# Editing a minibinder against a fungal phosphodiesterase

A phenylalanine sits in a loop of the 2',3'-cyclic-nucleotide 3'-phosphodiesterase from Phaeosphaeria nodorum, flanked by a valine and a second phenylalanine. This greasy stretch, bordered by charged residues, was where a 74-residue minibinder met its target. All structures here were modeled, and every effect on binding is a prediction drawn from them rather than a measurement.

Target sequence: MPGSSLWLLPPKSHRLNSILPTLIDQTSSHFGSAHRFLPHVTITSEISPSTHSPNPQAWLDSLEISSGDKIEVMFEKLASEDVFFRKLYIKCHKTEGLKKLAVLCRREVEGFGEEREAAKWATESYNPHLSLLYHDCPSIDASGLAEIEKLAQSTGVNLNGQSDLGGWSGGRLVLVPTDKSIDQWSPIAEREL

Starting binder: MTLEEAKAFVKTLTVEQILEKLEELRQKQLRLHSKYERSGDPEFKRQMELIGKGMRRLREEYEALKAAEAAAAR

At the start, that phenylalanine, target F84, lay against binder R26 on helix 2 and M55 on helix 3, while its backbone hydrogen-bonded to binder Q29. Each mutant was built on the running best and compared with it.

## 1. R26H+L30M+M55L

R26H+L30M+M55L made the design more likely to bind, by the model, and became the running best. Binder H26 kept arginine's contact with target F84 and added a hydrogen bond to target D136. Binder M30, like leucine, lay against target M1 and F85, while binder L55 kept target D136 but left F84. The new hydrogen bond may have helped, although three edits and a shifted pose prevent assigning credit.

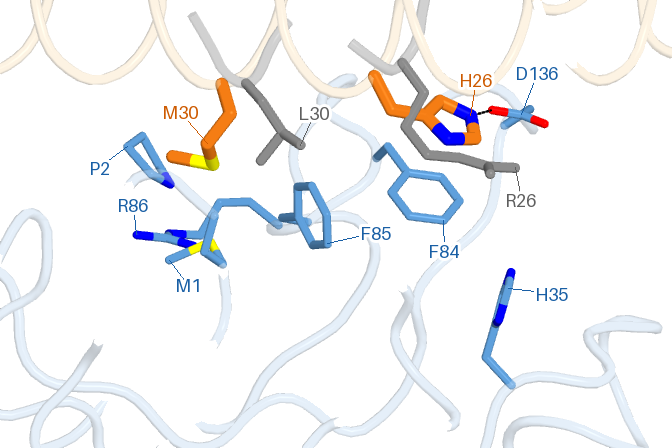
R26H and L30M near target M1, F84, F85 and D136, with old side chains in gray, new ones in orange and target residues in blue. Throughout, dashed lines are the polar contacts of just the one model drawn; some don't hold up in repeat predictions, and the text doesn't count them.

## 2. H26E+Q29K+E37Y

With H26E+Q29K+E37Y, predicted binding became far less likely, and the mutant was dropped. It could not be placed reliably, so its contacts are unknown. The replaced helix 2 residues had made hydrogen bonds to target D136, F84 and S125, respectively. Glutamate might have repelled that aspartate, and lysine cannot reproduce glutamine's amide.

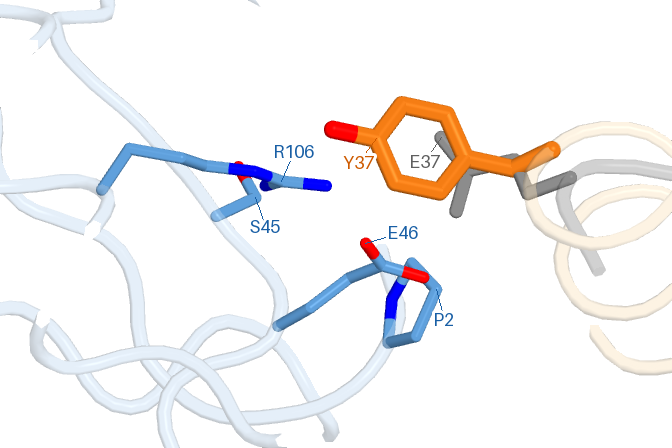
E37Y with target P2, S45, E46 and R106, the old binder laid onto the new pose.

## 3. Q29D+G52H+R56F

Q29D+G52H+R56F was far less likely to bind, by the model, and was discarded. No trustworthy pose emerged. The edits removed the binder amide that met target F84's backbone and the arginine that paired with target D82. They also put a ring where helix 3 had only glycine, so lost polar contacts and crowding are both possible causes.

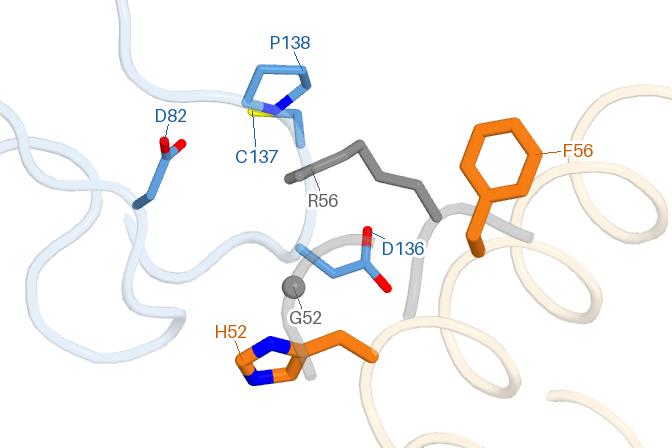
R56F and G52H beside target D82, D136, C137 and P138.

## 4. M30Q+H33W+R56N

M30Q+H33W+R56N left the modeled likelihood of binding about the same, so the running best stood. Binder Q30 still touched target M1 and F85, adding a hydrogen bond to the former's backbone. On helix 2, W33 kept target R86 but lost V83. Binder N56 gave up the salt bridge to target D82, suggesting that this pairing was dispensable or its loss was offset.

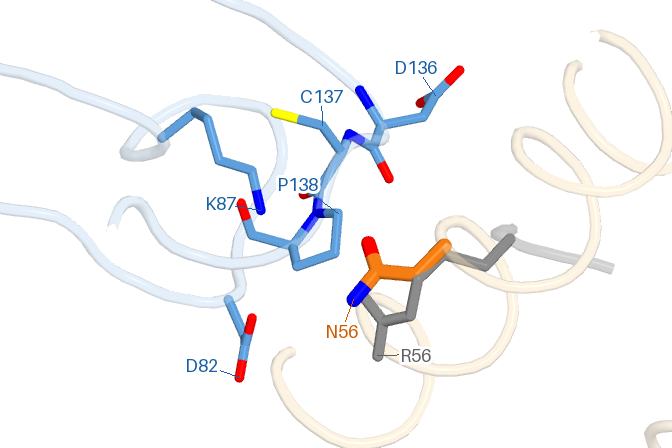
R56N among target D82, K87, D136 and P138.

## 5. Q29K+M30W+L55R

The model found Q29K+M30W+L55R far less likely to bind, and it was set aside. The replaced residues had rested against target V83, M1, F85 and D136, but the mutant had no dependable placement to compare. Added bulk and charge may have fitted poorly. As in mutants 2 and 3, binder Q29 was replaced, though never alone.

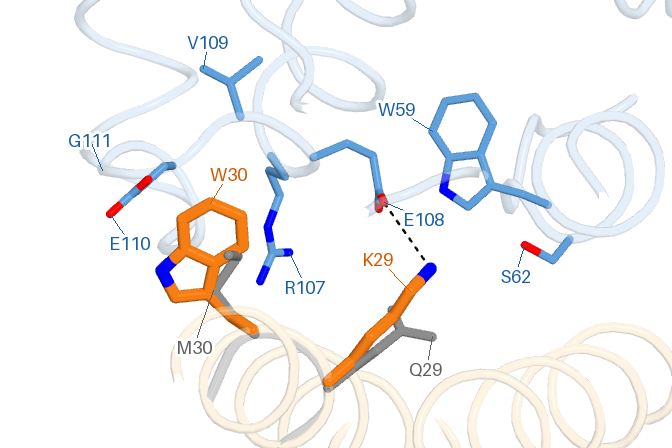
M30W and Q29K with target W59, R107, E108 and V109, the old binder overlaid on the new pose.

## 6. H26Y+H33N

H26Y+H33N was about as likely to bind as the running best, by the model, and was not kept. In a shifted pose, binder Y26 lost histidine's hydrogen bond to target D136 but spread across target H35, F84 and I182. Binder N33 exchanged contact with target V83 for F85 and hydrogen-bonded to target R86. These gains and losses may have canceled.

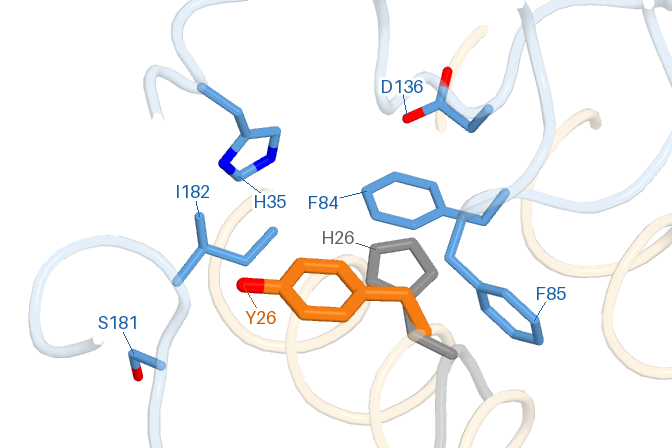
H26Y near target H35, F84, D136 and I182.

## 7. E37L

The single edit E37L raised the predicted likelihood of binding and was carried forward. Glutamate had touched target S125 and bonded to it through the binder backbone, whereas leucine only grazed target E124, S125 and N127. Elsewhere, binder Q27 gained target M1, and binder R38 lost both its salt bridge to target E46 and its unfavorable proximity to target R106. These contacts do not clearly explain the gain.

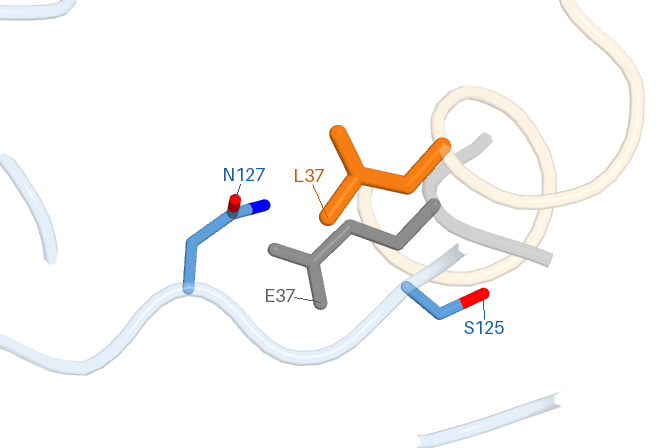
E37L beside target S125 and N127.

## 8. H33N+L37E+G52S

H33N+L37E+G52S was more likely to bind, by the model, and took over as the running best despite reversing the previous edit. Binder N33 traded histidine's hydrogen bond with target E81 for one with R86 and touched target F85. Binder E37 regained its backbone bond to target S125, and binder S52 supplied a hydrogen bond to target D82's backbone, which glycine had lacked.

The pose shifted, bringing binder Q29 against target F85 and binder M30 against target F84 and W185. Fuller coverage of these aromatic rings plausibly helped, but no single edit can be credited.

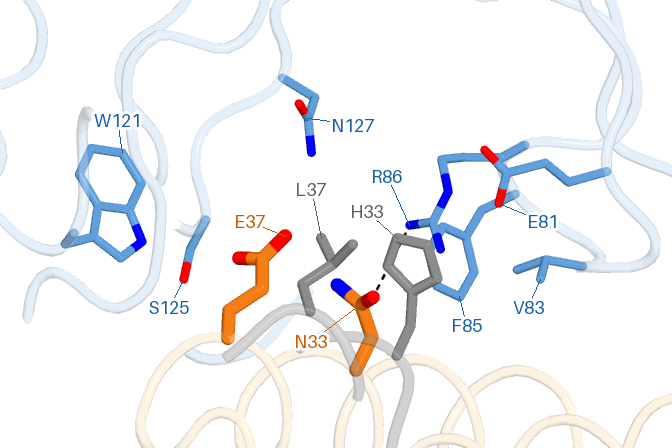
H33N and L37E with target E81, F85, R86 and S125.

## 9. E23T+N33M+R59N

E23T+N33M+R59N made binding far less likely in the model and was dropped. Binder T23 lost a marginal contact with target S181. Binder M33 only brushed the phenylalanine loop, losing the hydrogen bond to target R86. On helix 3, N59 reduced a salt bridge with target D136 to a hydrogen bond. Binder H26 and M30 also left target F84, suggesting a wider loosening.

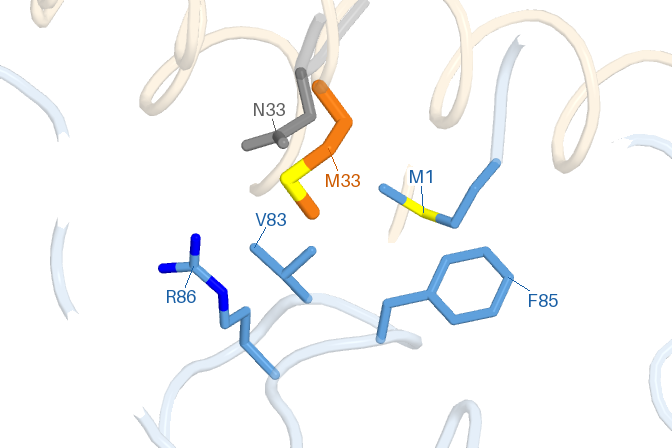
N33M near target M1, V83, F85 and R86.

## 10. E37M

After E37M, the computed chance of binding was essentially unchanged, and glutamate stayed. Methionine preserved the hydrogen bond to target S125 and added some packing there. Because that bond used the binder's backbone, it did not require a glutamate side chain, which may explain the tolerance.

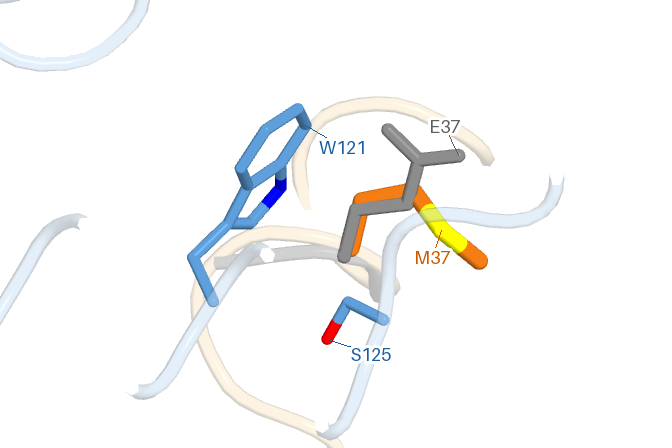
E37M beside target W121 and S125.

## 11. N33Y+S34R+E37L

By the model, N33Y+S34R+E37L was about equally likely to bind, leaving the running best in place. Binder Y33 hydrogen-bonded to target E81 as well as R86, and binder R34 turned serine's contact with target E46 into a salt bridge. However, binder L37 lost the bond to target S125, and in the shifted pose binder M30 left target F84 and W185. The polar gains may merely have balanced the losses.

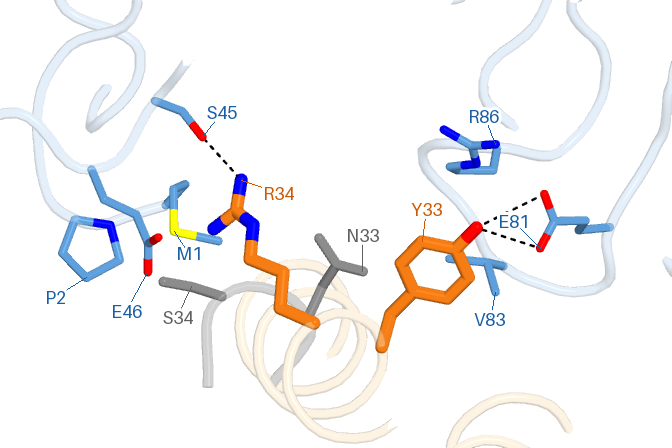
N33Y and S34R among target S45, E46, E81 and R86.

## 12. H26Q+M30S

Predicted binding was far less likely with H26Q+M30S, which was discarded. Binder Q26 still touched target F84 but lost the bond to D136. Binder S30 retained target F85 and bonded to target M1's backbone, yet no longer reached target F84 or W185. Since glutamine at binder position 30 was tolerated in mutant 4, serine's shortness seems a likelier problem than its polarity, though either edit could be responsible.

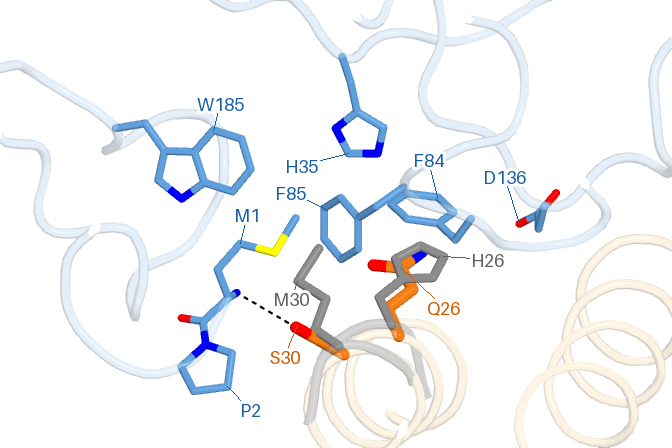
M30S and H26Q with target M1, F84, F85, D136 and W185.

## 13. L55P+R57K

L55P+R57K left the design far less likely to bind, by the model, and was not retained. Binder P55 still touched target D136, and position 57 had no steady contact before or after. Proline lacks the backbone hydrogen that a helix relies on, so it may have distorted helix 3. Across on helix 2, Q29 lost its bond to target F84's backbone, and M30 lost contact with the same residue.

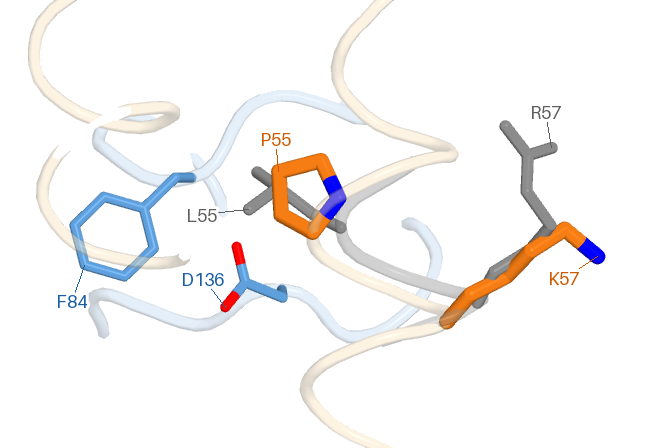
L55P and R57K with target F84 and D136.

## 14. F44Y+E60R

F44Y+E60R was slightly more likely to bind, by the model, and became the running best. Neither helix 3 position steadily touched the target before or after. Binder R59 gained contact with target H135, while binder E37 came near the similarly charged target E46. Any benefit was presumably indirect, and the contacts leave it unexplained.

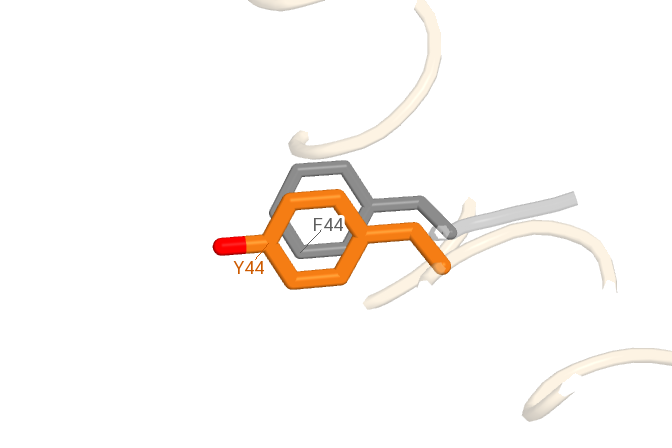
F44Y, with no target residue close enough to be drawn.

## 15. R56I

R56I made little difference to the predicted likelihood of binding, so arginine remained. Isoleucine kept the packing against target C137 and P138 but could not form the salt bridge to target D82. This single edit supported the hint from mutant 4 that the charge pair contributed little overall.

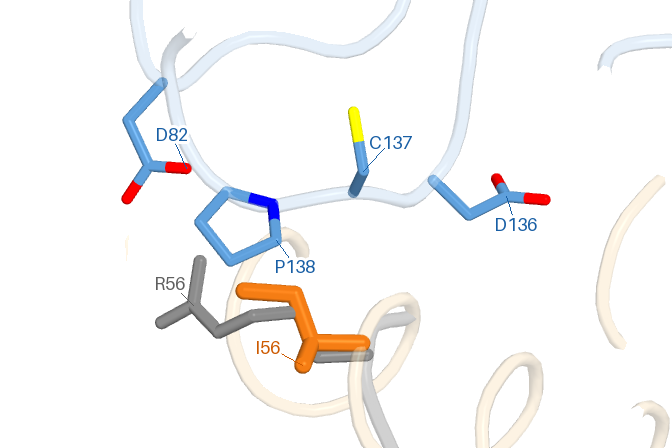
R56I beside target D82, C137 and P138.

## 16. M30L+R38S+M48I

M30L+R38S+M48I was less likely to bind, by the model, and was dropped. Binder L30 kept target F85 and W185 and gained P2, but lost M1 and F84. Binder S38 replaced the salt bridge to target E46 with hydrogen bonds to it and target R106. On helix 3, I48 only skimmed target V83, where methionine had packed. Branched side chains may have followed this loop less well than flexible methionines, although the edits were not separated.

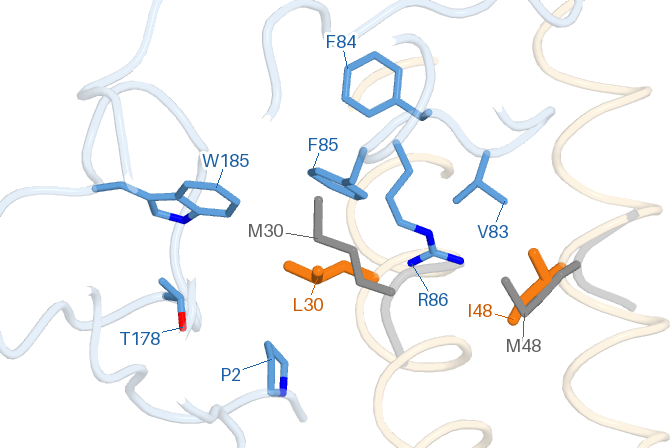
M30L and M48I near target V83, F84, F85 and W185.

## What this target wants from a binder

The overall best was mutant 14, which carried R26H+L30M+H33N+F44Y+G52S+M55L+E60R and was far more likely to bind than the start, by the model.

Final binder: MTLEEAKAFVKTLTVEQILEKLEELHQKQMRLNSKYERSGDPEYKRQMELISKGLRRLRREYEALKAAEAAAAR

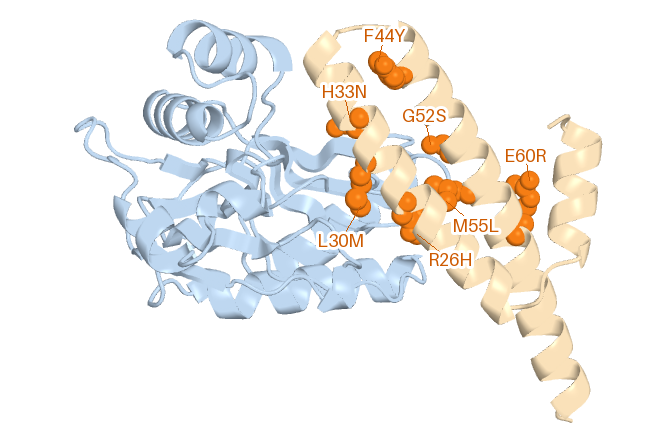
The whole final complex, with the target pale blue, the binder pale orange and side chains that differ from the start as orange spheres.

The predictions favored close coverage of target V83, F84 and F85, supported by hydrogen bonds. On binder helix 2, that meant a ring at 26, glutamine at 29 to meet the loop's backbone, a long flexible chain at 30, and a hydrogen-bonding partner for target R86 at 33. On helix 3, the best design placed M48 against target V83, a small polar S52 at target D82's backbone, and L55 and positively charged R59 against target D136. Most of these preferences were inferred from combined edits.

Binder positions 37 and 56 accepted varied side chains, and an extra salt bridge did not guarantee a predicted gain. The predictions disfavored mutants that replaced binder Q29, put serine or tryptophan at 30, removed the polar partners at 33 and 59 together, or introduced proline into helix 3.